# Mutating an antibody against a Streptomyces hydrolase

The target is an alpha/beta hydrolase family protein from Streptomyces.

Target sequence: MTAGLVGVVLWQNSYDMDEQRVSIRHGGHTLHGVLAVPRDGRQRHGLVVYVHGDGPVDATHDDGYKPMWETNARAGYASLSWDKPGVAGAPGNWLDQSMDDRADEAAAAIAWARARPDIDGDRIGLWGASQAGWVLP

Starting antibody Fv, numbered sequentially along each chain: VH: EVQLLESGGGLVQPGGSLRLSCAASGFTFNNGFFSWVRQAPGKGLEWVSAIDGLSSKTYYADSVKGRFTISRDNSKNTLYLQMNSLRAEDTAVYYCAKELDYQPYFQFWGQGTLVTVSS VL: DIQMTQSPSSLSASVGDRVTITCRASQSINYALNWYQQKPGKAPKLLIYAADNLASGVPSRFSGSGSGTDFTLTISSLQPEDFATYYCQQGDNNPLTFGQGTKVEIK

The two are predicted to dock like this:
């Protein structure tokens, strides 16, 4: 019983994707994030950028995003998100962000992603609580 | 191949002005951060100023705010540092440095240009 | 401003020695810590970025570790070309700041 329960917990916390710490330079500070990359042997992937809803949300939404990221990885897409200001040790305060500030962060993240050799810059989509969608060129 | 080449250093009196130039080649000047970093003789490195290639927003160390102005001219692919109200403590080798595409590290550096502020 | 404190300020070592240089940030900088090598009369050269990533063309005897406030640069077997000054630099927040440097000298 006990050994079986531990096995189930470990299995549920193991995802079929490669998670990388990433740093994105924006404004006067650095966004600290996670890029989840498919384990499919491809050299370049499309990308979904996760834009948080309201509240103090870290890069993985306390790992709540990872099941969605794994689904995207199995479909050949990488996933990216980052800590809101003042969350998980990130500088600043998310309560002080305007909608323009959040848009500027997303634009910086997209520019960063397009510079990477392992991301197909023509296949970047955005996901959000009220703005979920894909951007195909 | 990225190349950065500073010019415009020299001897200037306290209270004077000088403009440094940094000619860039081998990249598109609309991505990432471009910075000036200085090093006083026998001392360590000090970040001076940066400009964001996308937004054109500028940033300054407190020691130079109000006296120095970073700018760029995309048609000449050149970064500038206008230095006014110069002081003896501004004496340094000034490096032009490029942050790689929104990644917070200085991958590319010029050779430096010496600014000496002395009576 | 984030202060970066390197230790030691200088050291003497022989070829083949293992060298360890530490860097402490005055507040957490996550993994945004970079290491540079500088030889006299030359511009700095990036060695390590984001705490533990080896820059292109840098020998594997260089390594970095740490997160938060405490970081380490290690040279596993010092070579003659490694006698230089080493700087850490935080990339987390403006103003970007450097440690005071560590001069590695031949013994």
């Amino acid at each position: 019983m006990t050994a079986g329960l531990v096995g189930v917990v470990l299995w549920q916390n193991s995802y079929d994707m490669d998670e990388q710490r990433v740093s994105i330079r924006h404004g006067g500070h650095t966004l600290h994030g996670v890029l989840a990359v498919p384990r499919d042997g491809r050299q370049r992937h499309g990308l979904v950028v996760y834009v948080h809803g309201d509240g103090p949300v870290d890069a993985t939404h306390d790992d709540g995003y990872k099941p969605m990221w794994e689904t995207n990885a199995r479909a050949g897409y990488a996933s990216l998100s980052w800590d809101k200001p003042g969350v998980a040790g990130a500088p600043g305060n998310w309560l002080d962000q305007s909608m323009d500030d959040r848009a500027d962060e997303a634009a910086a993240a997209i520019a960063w992603a397009r510079a990477r050799p392992d991301i197909d810059g023509d296949r970047i989509g955005l996901w959000g609580a009220s703005q979920a969608g894909w951007v195909l060129p | 191949e990225v190349q950065l080449l500073e010019s415009g250093g020299g001897l200037v009196q306290p209270g004077g002005s000088l403009r440094l130039s940094c000619a860039a080649s081998g990249f598109t000047f609309n991505n990432g951060f471009f910075s000036w970093v200085r090093q006083a003789p026998g001392k360590g490195l000090e970040w001076v100023s940066a400009i964001d290639g996308l937004s054109s927003k500028t940033y300054y160390a407190d020691s130079v705010k109000g006296r120095f102005t970073i700018s760029r001219d995309n048609s000449k692919n050149t970064l500038y540092l206008q230095m006014n109200s110069l002081r003896a403590e501004d004496t340094a080798v000034y490096y032009c440095a490029k942050e790689l595409d929104y990644q917070p590290y200085f991958q590319f550096w010029g050779q430096g240009t010496l600014v000496t502020v002395s009576s | 401003d984030i202060q970066m404190t390197q230790s030691p300020s200088s050291l003497s070592a022989s070829v083949g020695d293992r060298v360890t240089i530490t860097c402490r940030a005055s507040q957490s900088i996550n993994y945004a810590l970079n290491w540079y090598q500088q030889k006299p009369g030359k511009a700095p050269k990036l060695l390590i970025y984001a705490a533990d990533n080896l820059a292109s063309g840098v020998p594997s005897r260089f390594s970095g570790s740490g997160s938060g406030t405490d970081f380490t640069l290690t040279i596993s077997s010092l070579q003659p070309e490694d006698f230089a000054t080493y700087y850490c630099q935080q990339g987390d927040n403006n103003p970007l700041t450097f440690g005071q440097g560590t001069k590695v000298e031949i013994k």

Every complex described here is modeled, and every binding outcome is predicted from those models rather than measured.

## 1. Light N94W

Light N94 hydrogen-bonds to target R25 and rests against target G28, pairing with its backbone. Does N94W bring stronger predicted binding than the starting design has?

Prediction: No, the two are about equal, so the start is kept. Tryptophan lies against target R25, G27 and G28 and retains the backbone bond. Its extra surface may offset the lost hydrogen bond to R25 and a lost salt bridge between light D52 and target R21.

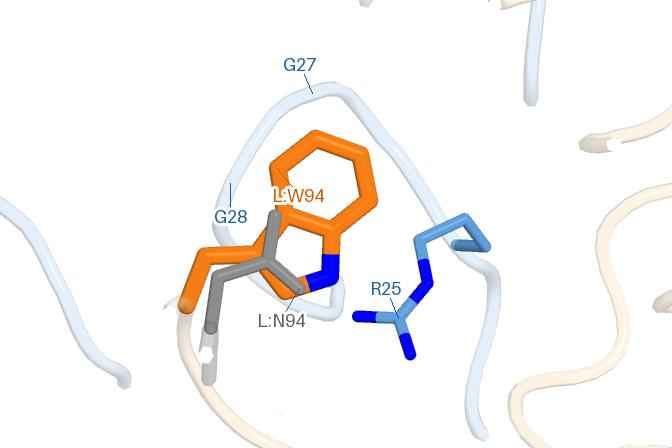
Light N94W beside target R25, G27 and G28, with the old side chain gray, the new one orange and the target's residues blue. Throughout, dashed lines are the polar contacts of just the one model drawn; the text goes by what most predictions agree on, which may be fewer bonds.

## 2. Light I29N

Light I29 only grazes target H32. Is I29N expected to be favorable or unfavorable for binding?

Prediction: Neither; it looks neutral and is not kept. Asparagine makes no lasting target contact, and the isoleucine probably contributes too little to be missed.

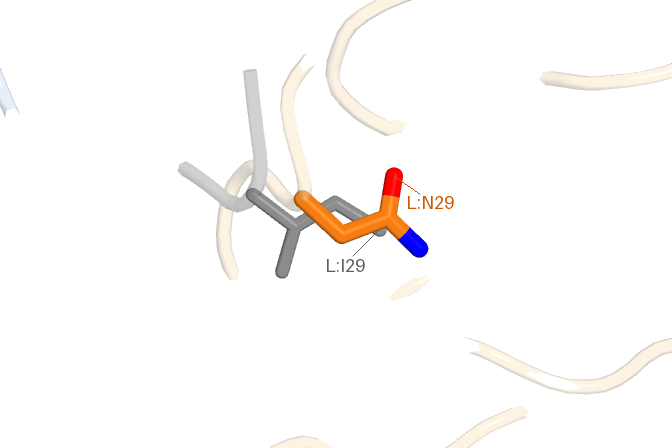
Light I29N, with no target residue near enough to draw.

## 3. Heavy Y59F + heavy D101Y

Heavy Y59 sits against target G27, and heavy D101 against A115 in a target helix. Would this mutant be predicted to bind more weakly or more strongly than the best design so far?

Prediction: Probably neither, and the starting design stays. Both contacts survive, and heavy Y101 also reaches target P117, while light N93 leaves target P91. Neither the hydroxyl at heavy 59 nor the charge at heavy 101 appears essential.

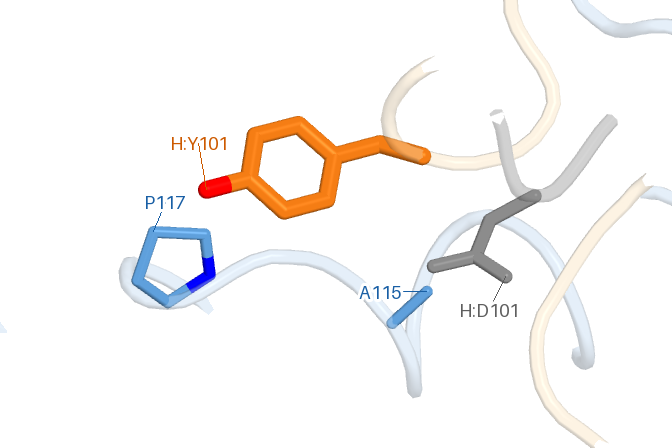
Heavy D101Y with target A115 and P117.

## 4. Light N93R

Light N93 touches P91 in a target loop. Does N93R reduce predicted binding?

Prediction: No, binding holds, but the mutant does not displace the start. Arginine leans on target H29 instead of P91, which suggests an even trade of contacts.

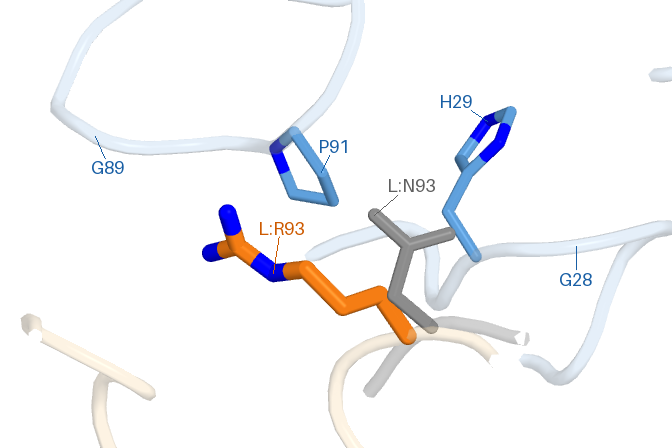
Light N93R with target G28, H29, G89 and P91.

## 5. Heavy L54E

Heavy L54 just brushes target A111. What is the expected binding outcome of L54E?

Prediction: Probably unchanged binding, so leucine stays. Glutamate finds no stable partner on the target. At this edge of the interface, its charge can presumably remain in water at little cost.

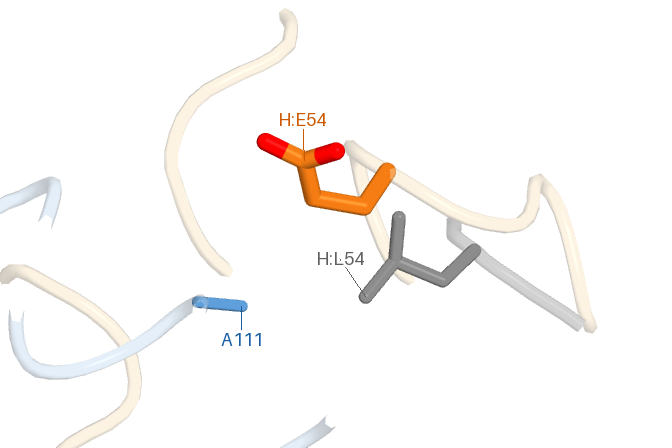
Heavy L54E with target A111.

## 6. Heavy Y102W + heavy P104T + light L96D

Heavy Y102 pairs with the backbone of target R25 and contacts R25, A111 and W112. Heavy P104 rests on target S23 and T30, and light L96 on target R25. Would these mutations make the modeled antibody a worse binder or a better one?

Prediction: Far worse, and the mutant is dropped. It has no reliable bound arrangement, so its contacts cannot be read. Losing proline's rigidity or putting a charge in place of a nonpolar leucine could be costly, but this mutant does not separate the three changes.

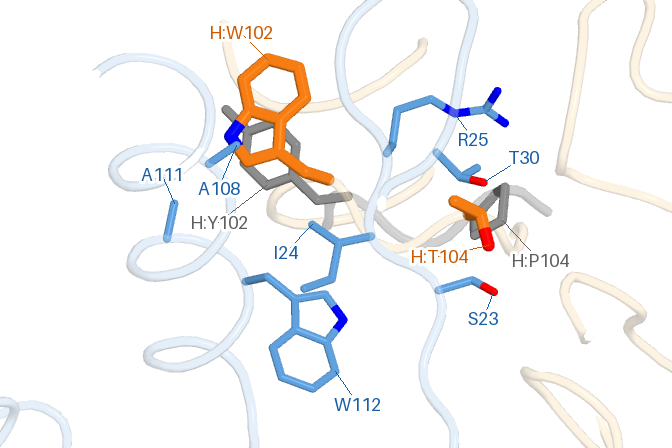
Heavy Y102W + heavy P104T with target residues including S23, R25, T30, A111 and W112.

## 7. Light Y31W + light N93D

Light Y31 lies against target R21, and light N93 against target P91. Does this pair give stronger predicted binding than the best design so far?

Prediction: No, binding roughly matches it, and neither mutation is kept. Light D93 hydrogen-bonds to target H29 and still touches P91. Light W31 has no steady partner, light D52 loses its salt bridge, and light N94 lets go of target G28. The gains and losses may cancel.

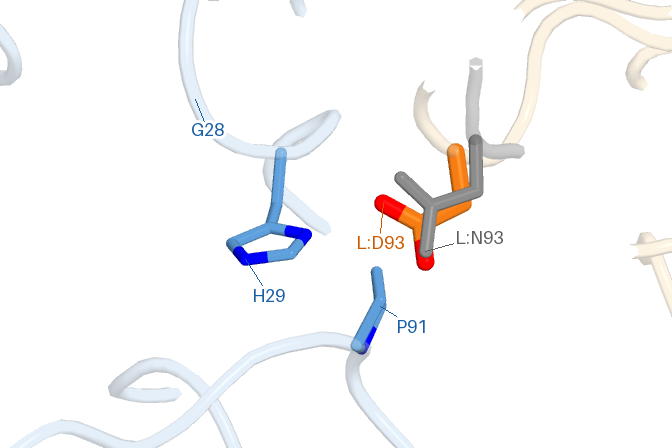
Light N93D with target G28, H29 and P91.

## 8. Heavy Y102W

Heavy Y102 spans R25 on a target strand and A111 and W112 on a target helix. Is Y102W alone expected to be favorable or unfavorable for binding?

Prediction: Favorable, and this becomes the best design so far. Tryptophan keeps the backbone bond to target R25, while its packing is confined to A111 and W112. With no new partner gained, the likely explanation is that the larger ring covers this nonpolar patch better. The loss in mutant 6 therefore probably involves heavy P104T, light L96D or both.

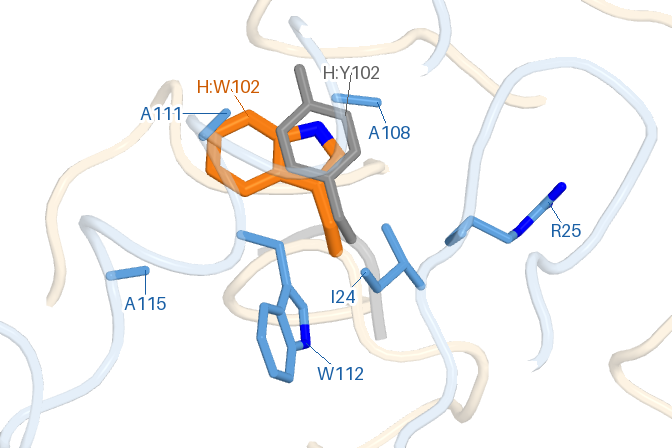
Heavy Y102W with target I24, R25, A108, A111, W112 and A115.

## 9. Heavy E99W + light D92S + light N94L

Heavy E99 forms a salt bridge with target R25. Light D92 hydrogen-bonds to target H32 and the T30 backbone, and light N94 to target R25 and the G28 backbone. Would this mutant be expected to bind more weakly or more strongly than the best design so far?

Prediction: Much more weakly, most likely, so it is set aside. No dependable complex emerges. The mutations remove three polar side chains that have target partners, and replacing the acid beside target R25 with a bulky ring is a plausible cause, though it is not tested alone.

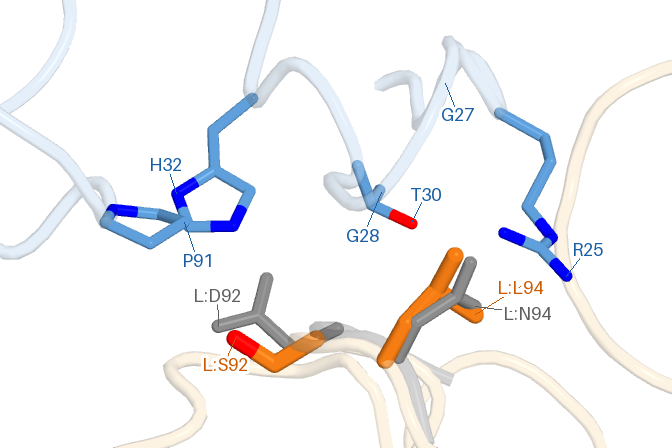
Light D92S + light N94L, laid onto the earlier design's pose, with target R25, G27, G28, T30, H32 and P91.

## 10. Heavy F33W + heavy Q103I + light N93M

Heavy F33 covers target R25 and G27, while heavy Q103 skims target S23, R25 and W112. In the best design so far, light N93 hydrogen-bonds to target H29 and touches P91. Do these mutations reduce predicted binding?

Prediction: Yes, they reduce it, and none is kept. Heavy W33 adds target H26, heavy I103 remains marginal, and light M93 touches target H29 and P91 without the hydrogen bond. Heavy P104 comes away from target S23 and T30, and light D52 loses its salt bridge, suggesting that the new side chains shift how the antibody sits.

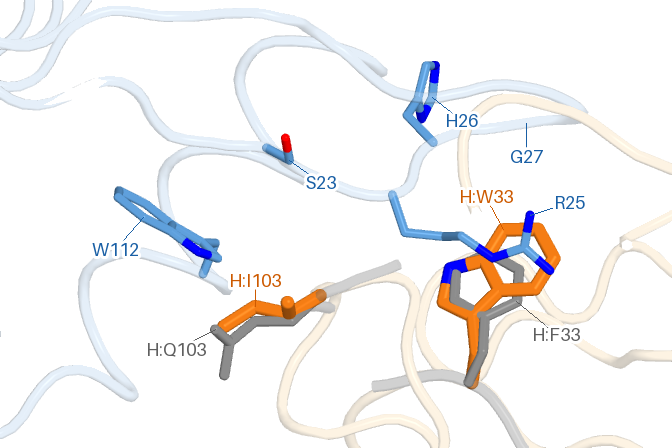
Heavy F33W + heavy Q103I with target S23, R25, H26, G27 and W112.

## 11. Heavy Q103G + light Y31D + light G91S

Heavy Q103 makes only glancing contacts, light Y31 leans on target R21, and the light G91 backbone hydrogen-bonds to target T30. What binding outcome is expected from changing all three?

Prediction: Probably greatly diminished binding, so the mutant is discarded. Light S91 keeps its backbone bond, but heavy G103 and light D31 hardly touch the target. Heavy W102 gives up its backbone bond to target R25 and its contact with A111, instead bonding to target W112 and reaching R116. A flexible glycine next door may let the tryptophan slip, although the light mutations could also contribute.

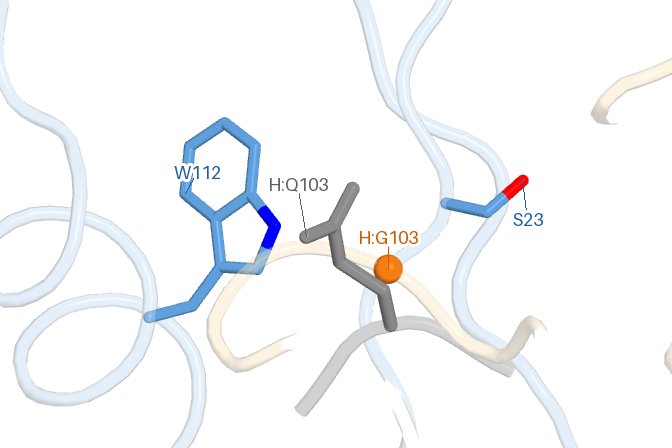
Heavy Q103G with target S23 and W112.

## 12. Heavy P104Y + light D92Q

Heavy P104 fits against target S23, R25 and T30, and light D92 hydrogen-bonds to target T30 and H32. Would this pair make predicted binding worse or better?

Prediction: Far worse, and both mutations are dropped. Heavy Y104 still touches target S23 and T30. Light Q92 keeps its bonds, adds another to the target T30 backbone and reaches target P91. These contacts do not explain so large a fall; the loss of proline's constraint on the loop or of aspartate's charge may matter.

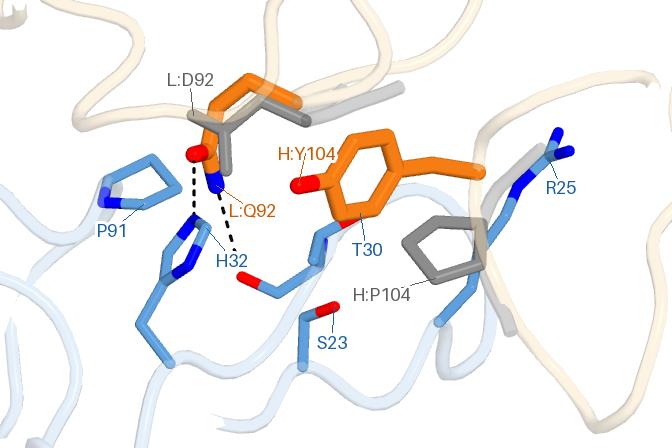
Heavy P104Y + light D92Q with target S23, R25, T30, H32 and P91.

## 13. Light N30Q

Light N30 rests against target H32. Does N30Q lead to stronger predicted binding than the best design so far?

Prediction: No, binding is about the same, and asparagine stays. The longer amide keeps target H32 and reaches G89, a loop contact that seems to add little.

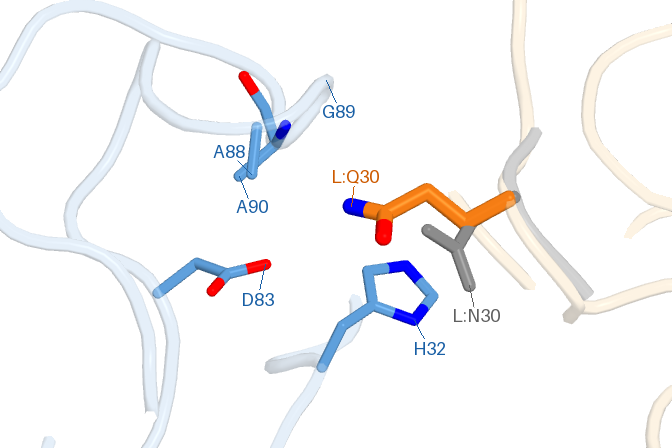
Light N30Q with target H32, D83, A88, G89 and A90.

## 14. Heavy D101I + light Y31F + light D52M

Heavy D101 touches target A115. Light Y31 lies against target R21, with which light D52 forms a salt bridge. Is this combination expected to be favorable or unfavorable for binding?

Prediction: Unfavorable, so it is not carried forward. Heavy I101 and light F31 keep their partners, but light M52 has none, and heavy P104 loses target R25 and T30. The missing salt bridge may contribute, yet mutants 1 and 7 lose it without a net penalty, so it is unlikely to be the whole explanation.

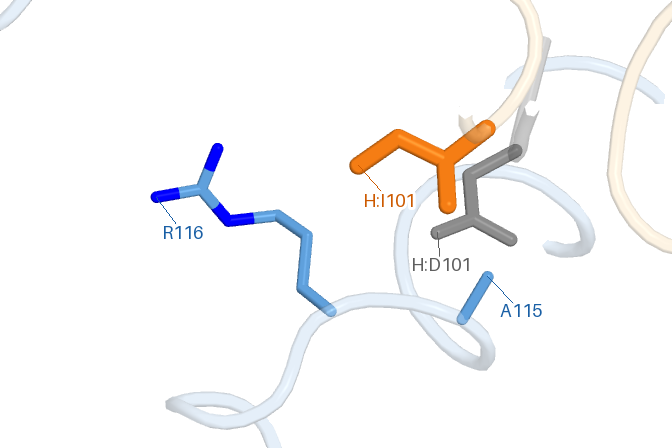
Heavy D101I with target A115 and R116.

## 15. Heavy D52Y + light A32V

Neither heavy D52 nor light A32 is in steady contact with the target. Would this mutant be predicted to bind more weakly or more strongly than the best design so far?

Prediction: More strongly, most likely, and both mutations join heavy Y102W in the best design so far. Light V32 reaches target T30, while heavy Y52 brushes target A108. Heavy F33 also gains target H26, and heavy W102 gains target A108. The larger side chains probably fill spare room at the interface, though their separate effects are unknown.

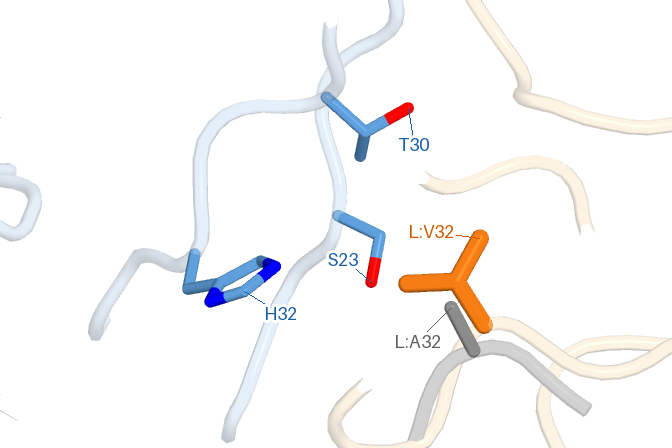
Light A32V with target S23, T30 and H32.

## 16. Light N30F + light N93R + light N94V

Light N30 touches target H32, light N93 touches target P91, and light N94 hydrogen-bonds to target R25 and the G28 backbone. Does replacing these asparagines reduce predicted binding?

Prediction: No, it increases it, and all three mutations are kept. Light F30 lies on target H32, light R93 spans target H29 and P91, and light V94 holds target G28 while giving up the bond to R25. Heavy Y52 now settles against target R25, H26 and G27, as the contacts just gained by heavy F33 and W102 lapse. Ring packing on the histidine and a better seated tyrosine may explain the gain. Light N93R alone is neutral in the starting design, which hints that the other mutations or the combination matter.

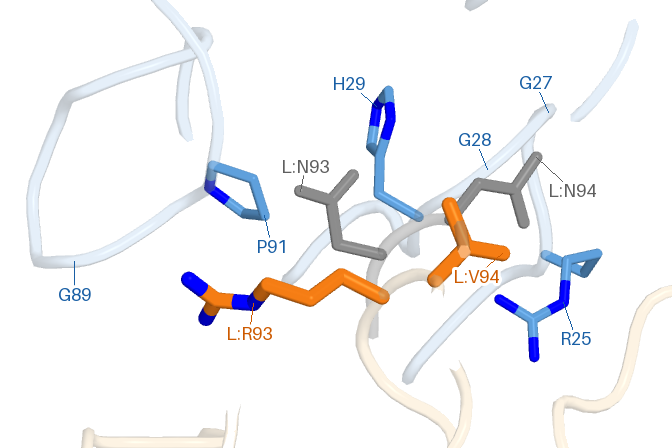
Light N93R + light N94V with target R25, G27, G28, H29, G89 and P91.

## 17. Heavy F33Q + heavy Q103L

Heavy F33 now covers target R25, G27 and G28, while heavy Q103 grazes target W112. What is the expected binding outcome of this pair?

Prediction: Probably diminished binding, and neither mutation is kept. Heavy Q33 scarcely reaches target R25, heavy L103 only skims target S23 and W112, and heavy Y52 loses target H26. Glutamine is probably a poor substitute for a flat ring against the glycine loop, although the leucine may share the blame.

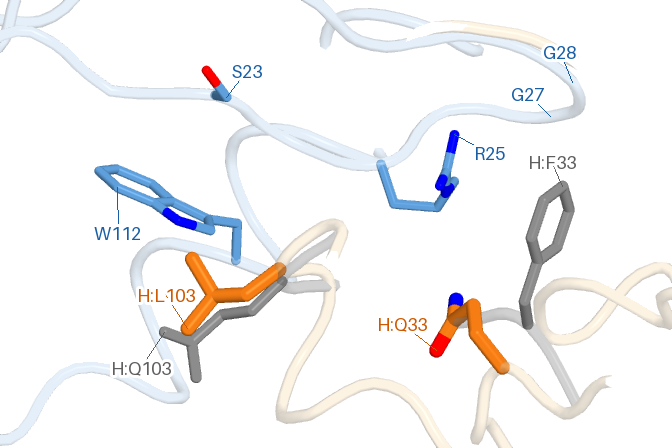
Heavy F33Q + heavy Q103L with target S23, R25, G27, G28 and W112.

## The final design

Mutant 16 is the best overall, combining heavy D52Y + Y102W with light N30F + A32V + N93R + N94V. It is predicted to bind far better than the start, and its interface is modeled with confidence.

Final sequence: VH: EVQLLESGGGLVQPGGSLRLSCAASGFTFNNGFFSWVRQAPGKGLEWVSAIYGLSSKTYYADSVKGRFTISRDNSKNTLYLQMNSLRAEDTAVYYCAKELDWQPYFQFWGQGTLVTVSS VL: DIQMTQSPSSLSASVGDRVTITCRASQSIFYVLNWYQQKPGKAPKLLIYAADNLASGVPSRFSGSGSGTDFTLTISSLQPEDFATYYCQQGDRVPLTFGQGTKVEIK

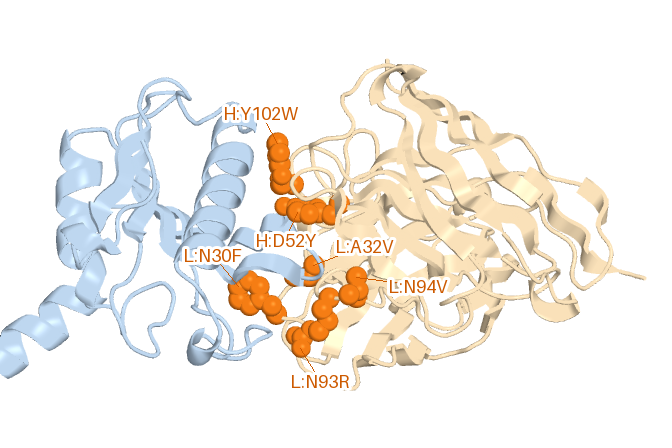
The whole final complex, with the target pale blue, the antibody pale orange and the side chains that differ from the start as orange spheres.

## What does this target want from a binder?

The predictions favor an interface centered on target R25 and the adjoining G27 and G28 loop. Heavy E99 supplies an acid for the arginine, while aromatic rings at heavy 33, 52 and 59 cover the loop, where glycines leave the backbone accessible. Tryptophan at heavy 102, facing target A111 and W112, is the only mutation predicted to help on its own.

Backbone hydrogen bonds from heavy 102 and light 91, 92 and 94 fasten the antibody to target R25, T30 and G28. Around them, the favored design has valines at light 32 and 94, a ring at light 30 and an aspartate at light 92 beside target H32, and a ring at light 31 against target R21. Light 29, light 93 and heavy 54 appear more tolerant of change.

The predictions argue against replacing heavy F33, E99, Q103 or P104, or light D92, and against putting an acid at light 96. Each warning comes from combined mutations, so individual blame is uncertain. Extra contacts alone do not ensure a predicted gain: the favored designs add nonpolar or aromatic surface while preserving the backbone pairing and the salt bridge to target R25.